# Mutations in a minibinder against a helix-turn-helix protein

The binder covered a surface of the target, a helix-turn-helix protein from Pseudomonadota, made up of an exposed strand edge, a neighbouring helical face and the loops around them.

Target sequence: MLLHPAQCRAARGLLCWTQDKLASASGVSRSTIKDFERHRHELHRSSEALLIAAFAQSGVELLFDDKLTRGMGVCMRTCSLGG

Starting binder, 94 residues: SSNYEEFNVFPLSPDITVVALAGGSPDDLIVVKDDPDDPFTMEDLREIGRLVVEGEQRLSESAFREMMRRLREIVRTGTAEDAIRFLEEFIREN

The two are predicted to dock like this:
Amino acid sequence: MLLHPAQCRAARGLLCWTQDKLASASGVSRSTIKDFERHRHELHRSSEALLIAAFAQSGVELLFDDKLTRGMGVCMRTCSLGG
Amino acid sequence: SSNYEEFNVFPLSPDITVVALAGGSPDDLIVVKDDPDDPFTMEDLREIGRLVVEGEQRLSESAFREMMRRLREIVRTGTAEDAIRFLEEFIREN
Repeated sequence: MLLHPAQCRAARGLLCWTQDKLASASGVSRSTIKDFERHRHELHRSSEALLIAAFAQSGVELLFDDKLTRGMGVCMRTCSLGG
Repeated sequence: SSNYEEFNVFPLSPDITVVALAGGSPDDLIVVKDDPDDPFTMEDLREIGRLVVEGEQRLSESAFREMMRRLREIVRTGTAEDAIRFLEEFIREN
């Protein structure tokens, strides 16, 4: 499964994160994130895994569900605020 | 906890993406625009996004895919007014 640039931007938007915040949360450089989101470069597998893990730790996961019209999306955990 | 919300992701350009709750109101969307100098204003993009969500909910899968293909070209080469007029007409006709 590969993280799509648009999914990365969408996940950041849901979390209200800047590219800088994603960089600090994932350990992937801001310039790498910026270039990836603009379709300038593919991610190395290790960078992709770090971004996905950072999103997952904050409750956002990739979604490739054909029941959604495009087969591309994200989902977000809506757990109670008790946590 | 096992409560999840699913969001559709609608890329408009390499710098602009619309995120919408699946099955939700067209008014409940997020626009992520990373280039503040892009001539498409947030107000225009929210209107475009609302129409994209309306189209996703009302059109067949094949019609929606064609609408998005044409929309992305308009966003690349045209104006927000062009995009909004196209979307309104496409949805009305399909």

The binder's first strand paired with the target backbone at Val74, Met76 and Thr78. Its second and third strands lay against the target helix carrying Arg9, Ala10 and Leu14, and its second helix reached the target loop at Arg70. All structures and outcomes were computed, and none was tested by experiment. Each mutant was built on the baseline, the best design up to that point, and compared with it.

(1) Ile16Val shortened a second-strand residue that only grazed target Arg9. The variant was predicted to bind far worse. It could not be placed reliably on the target. So slight a contact did not explain the loss, and the isoleucine may instead have supported the binder's own fold.

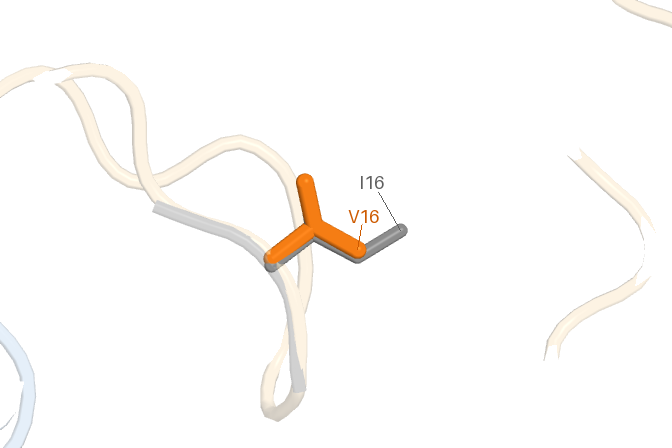
Ile16Val overlaid on the baseline pose, with the old side chain gray and the new one orange; target residues, elsewhere blue, are too distant to appear. Throughout, dashed lines are the polar contacts of just the one model drawn; the text goes by what most predictions agree on, which may be fewer bonds.

(2) Val32Tyr enlarged a third-strand residue that rested against target Arg9. With this mutation applied, contact with the target was expected to weaken greatly. No dependable binding arrangement emerged, possibly because the ring was too large for the space beside the target helix.

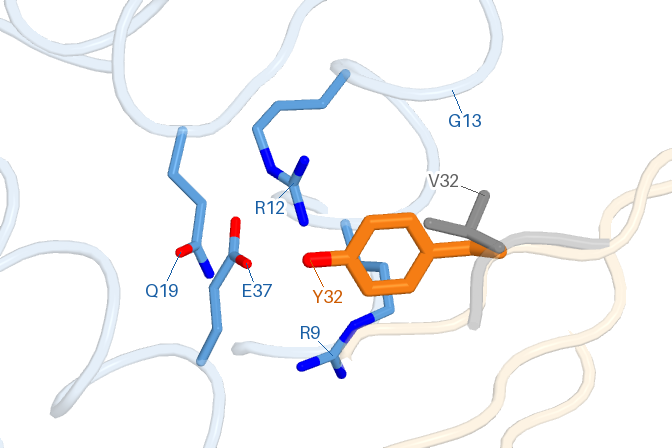
Val32Tyr overlaid on the baseline pose, with target Arg9, Arg12, Gly13, Gln19 and Glu37.

(3) Tyr4Val replaced a first-strand ring that lay against target Arg77. The predicted effect was neither stronger nor weaker binding, and the baseline was kept. Val4 met target Cys75, binder Ser1 and Ser2 picked up target Ser80 and Arg77 respectively, and binder Phe64 left target Arg70. These gains and losses may have balanced.

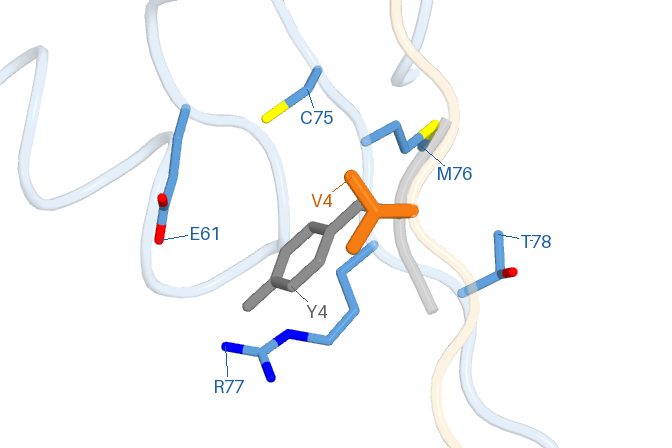
Tyr4Val near target Cys75, Met76, Arg77 and Thr78.

(4) Phe64Arg put a positive charge in the second helix, where the ring had leaned on target Arg70. Relative to the baseline, it made a far poorer predicted binder. No reliable complex was obtained. Repulsion between the arginines and loss of hydrophobic packing were both plausible causes.

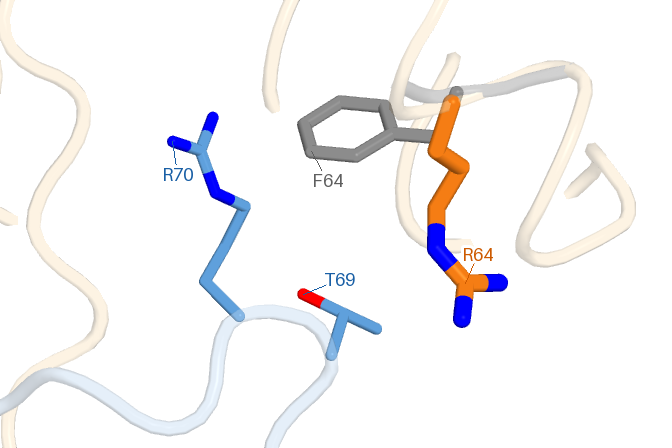
Phe64Arg overlaid on the baseline pose, with target Thr69 and Arg70.

(5) Phe7Val altered a first-strand residue that touched target Leu14 and shared a backbone hydrogen bond with target Val74. In the model, it appeared to leave the design much worse at binding. The mutant's placement was uncertain. Valine suits strands, but was probably too short to cover the leucine.

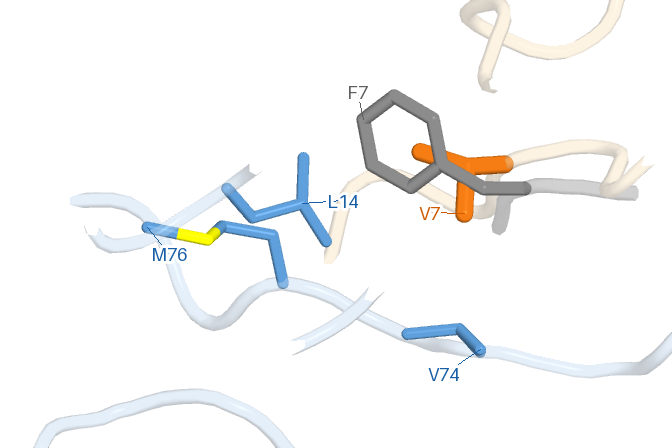
Phe7Val with target Leu14, Val74 and Met76.

(6) Val9Met lengthened a first-strand side chain nestled among target Ala6, Ala10, Gly73 and Val74. With it in place, computed binding was weaker than for the baseline. The mutant had no well-defined position on the target, suggesting that this shallow hollow suited compact valine better than long, flexible methionine.

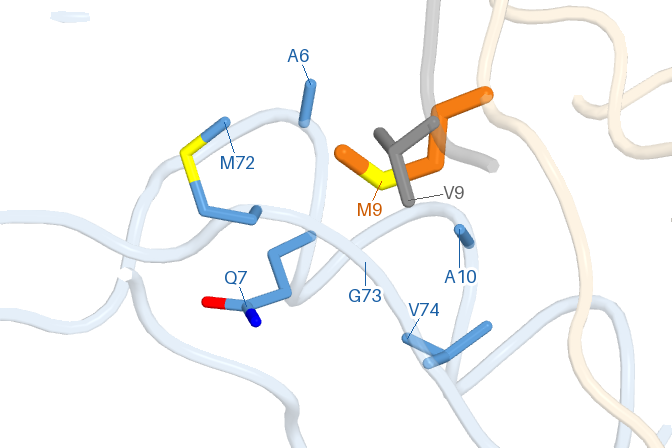
Val9Met among target Ala6, Ala10, Met72, Gly73 and Val74.

(7) Ala22Val enlarged a loop residue that brushed target Leu68. This variant was predicted to bind better and became the baseline. Val22 made no persistent target contact, although binder Ser60 gained a backbone hydrogen bond to target Arg70. The benefit may have been indirect, perhaps through a steadier binder loop.

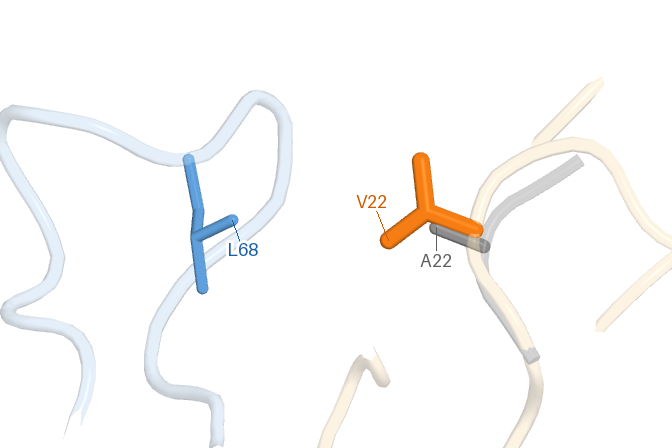
Ala22Val beside target Leu68.

(8) Val32Tyr was repeated on the new baseline, where the valine still met target Arg9. Binding was expected to weaken sharply. The tyrosine reached target Arg9, Ala10 and Gly13, and binder Phe10 met target Arg70. However, binder Asp15 lost its salt bridge to target Arg38, and binder Thr17 and Val19 lost target Arg9 and Leu14 respectively. The ring seemed to prop the sheet away from the helix.

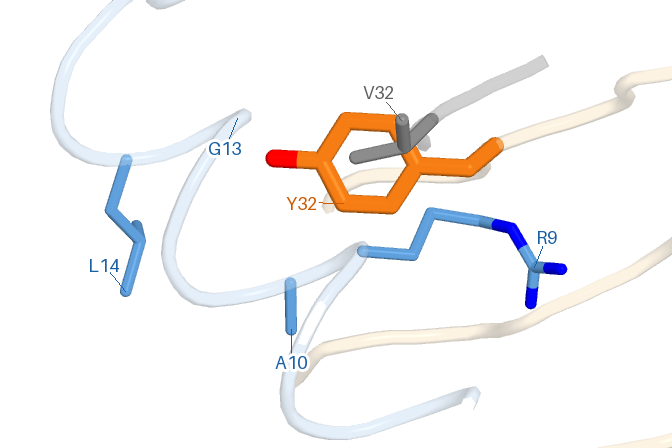
Val32Tyr with target Arg9, Ala10, Gly13 and Leu14.

(9) Tyr4Gln put a polar amide in place of a ring that now spanned target Cys75 and Arg77. The predicted effect was much weaker binding. Gln4 kept only the cysteine contact. Binder Phe7 gained packing with target Val74, but binder Leu59, Ser60 and Phe64 all released target Arg70. Since valine had been tolerated, position 4 probably favored a hydrophobic, strand-forming residue.

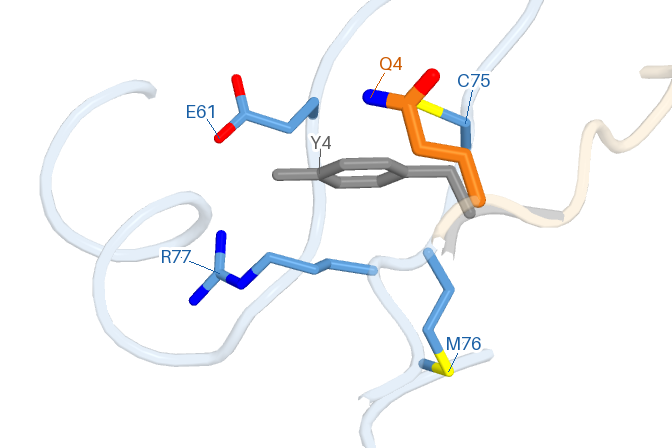
Tyr4Gln near target Glu61, Cys75, Met76 and Arg77.

(10) Glu61Gln neutralized a second-helix residue in marginal contact with target Thr69 and Arg70. It made a roughly equivalent predicted binder and was not retained. Gln61 settled against target Thr69, while binder Glu56 and Leu59 lost backbone hydrogen bonds to target Arg70. The charge here appeared dispensable.

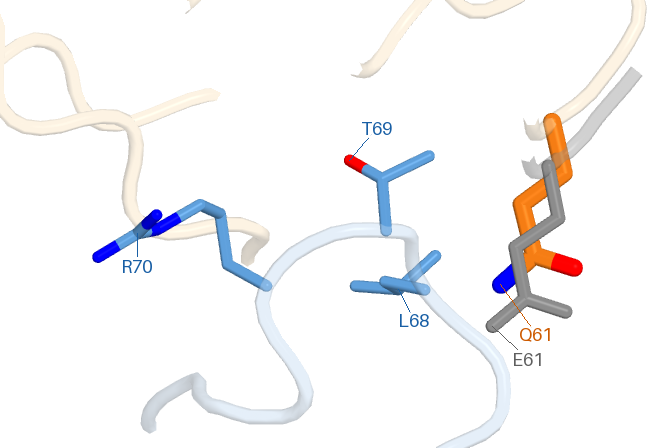
Glu61Gln with target Leu68, Thr69 and Arg70.

(11) Phe7Asn put a small polar side chain on the residue that covered target Leu14 and paired with target Val74. In the model, the design appeared far worse at binding. No trustworthy complex resulted. Together with Phe7Val, this suggested a need for a large hydrophobic group.

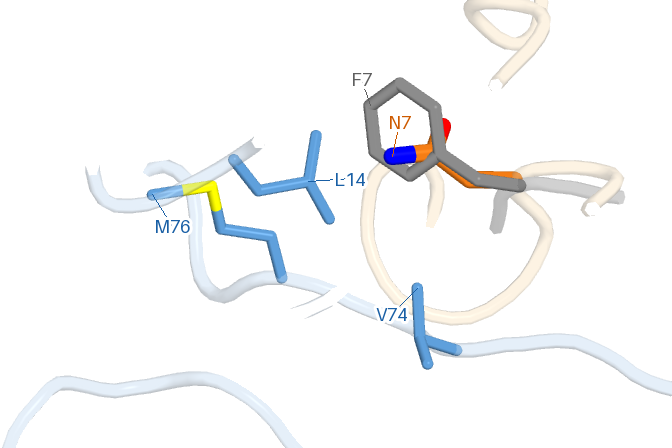
Phe7Asn overlaid on the baseline pose, with target Leu14, Val74 and Met76.

(12) Val32Ile added a single carbon to the side chain lying against target Arg9. With it in place, modelled binding was weaker than for the baseline. Ile32 kept that contact and also reached target Gly13. As with tyrosine, the extra reach probably reflected crowding against the helix.

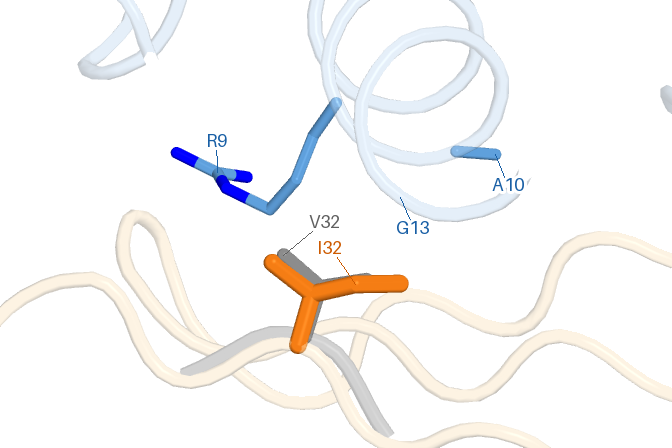
Val32Ile with target Arg9, Ala10 and Gly13.

(13) Glu56Ser shortened a first-helix residue that held target Arg70 through packing, a salt bridge and a backbone hydrogen bond. The variant was predicted to bind better and was carried forward. Ser56 kept only the hydrogen bond, and binder Phe10 gained contact with the same arginine. The contacts did not readily explain the gain, although exposed salt bridges often contribute little.

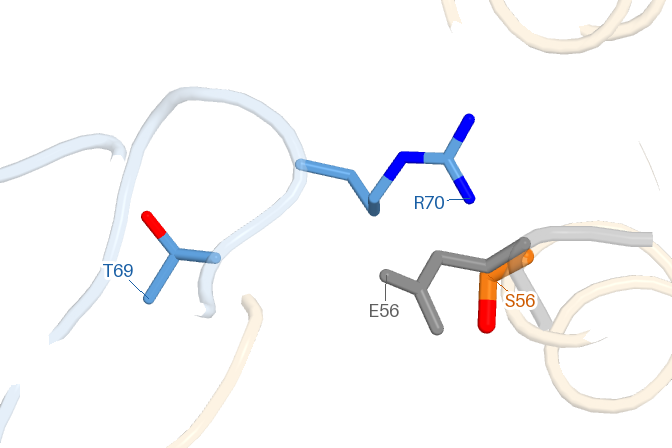
Glu56Ser beside target Thr69 and Arg70.

(14) Glu6Arg reversed the charge of a first-strand residue that touched target Leu63. With this mutation applied, contact was expected to strengthen, and the mutant became the baseline. Arg6 lay across target Leu63 and Leu68 and formed a salt bridge with target Asp66, while binder Val22 reached target Thr69. Arginine plausibly fitted because its long stem covered the leucines while its tip met the opposite charge.

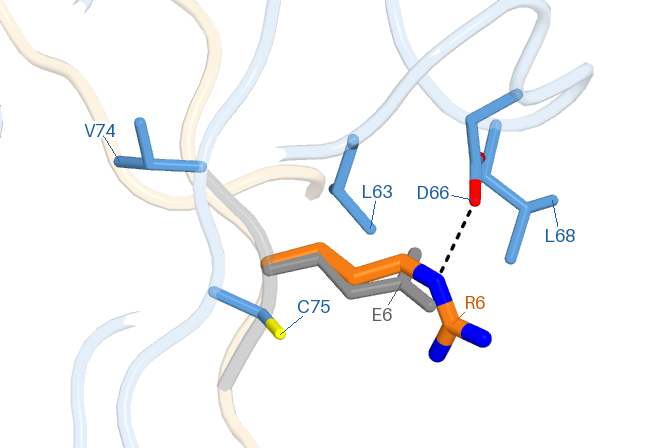
Glu6Arg with target Leu63, Asp66 and Leu68.

(15) Phe10Ala removed a first-strand ring that, in this baseline, only skimmed target Arg70. The predicted effect was weaker binding. Ala10 had no lasting target contact, and binder Asn8 and Ser60 lost their hydrogen bonds to that arginine. The ring may have organized the binder surface around the target loop.

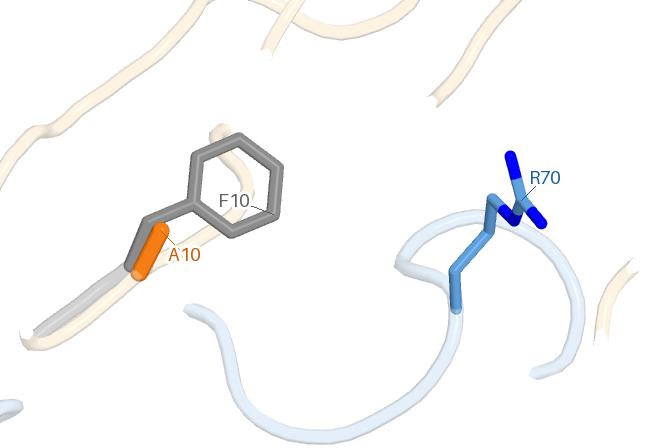
Phe10Ala beside target Arg70.

(16) Val32Tyr was applied to the current baseline, again replacing a valine that met target Arg9. It made a poorer predicted binder. Tyr32 touched target Arg9 and Gly13, and binder Phe7 and Thr17 gained contacts. However, binder Val9, Pro11 and Pro14 lost theirs with target Val74, Ala6 and Arg9 respectively, again suggesting that bulk here shifted the sheet.

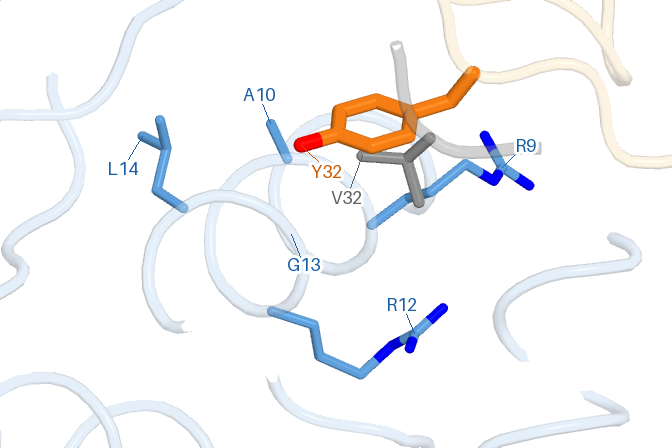
Val32Tyr with target Arg9, Ala10, Arg12, Gly13 and Leu14.

The best design overall was mutant 14, which combined Ala22Val, Glu56Ser and Glu6Arg. It was predicted to bind far better than the starting design, and its interface was modelled with confidence.

Final sequence: SSNYERFNVFPLSPDITVVALVGGSPDDLIVVKDDPDDPFTMEDLREIGRLVVEGSQRLSESAFREMMRRLREIVRTGTAEDAIRFLEEFIREN

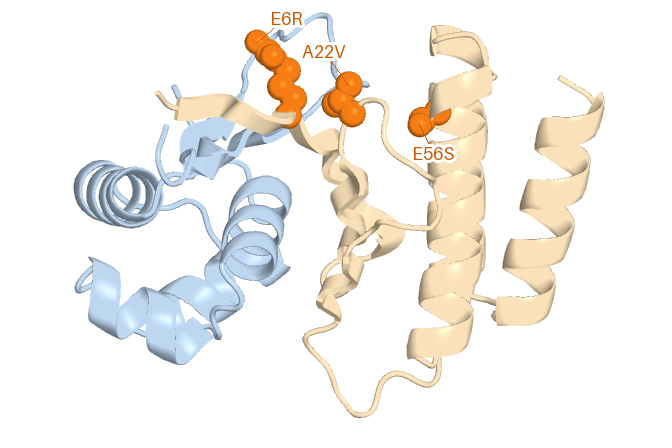
The final complex, with the target pale blue, the binder pale orange and the side chains that differ from the start as orange spheres.

The predictions favored a binder whose first strand paired with the target backbone from Met72 to Thr78. Along that strand they preferred tyrosine or valine over glutamine at position 4, arginine at 6 facing target Asp66, a large hydrophobic ring at 7 over target Leu14, and compact valine at 9. Against the target helix, valine at binder position 32 fared best, and the final design retained salt bridges from binder Asp15 and Asp34 to target arginines.

Around the target loop bearing Arg70, the predictions favored phenylalanine at binder positions 10 and 64, serine at 56 and valine at 22. They disfavored added bulk at 9 or 32, arginine at 64, and trimming binder Phe7, Phe10 or Ile16, even though the latter two had little direct contact with the target.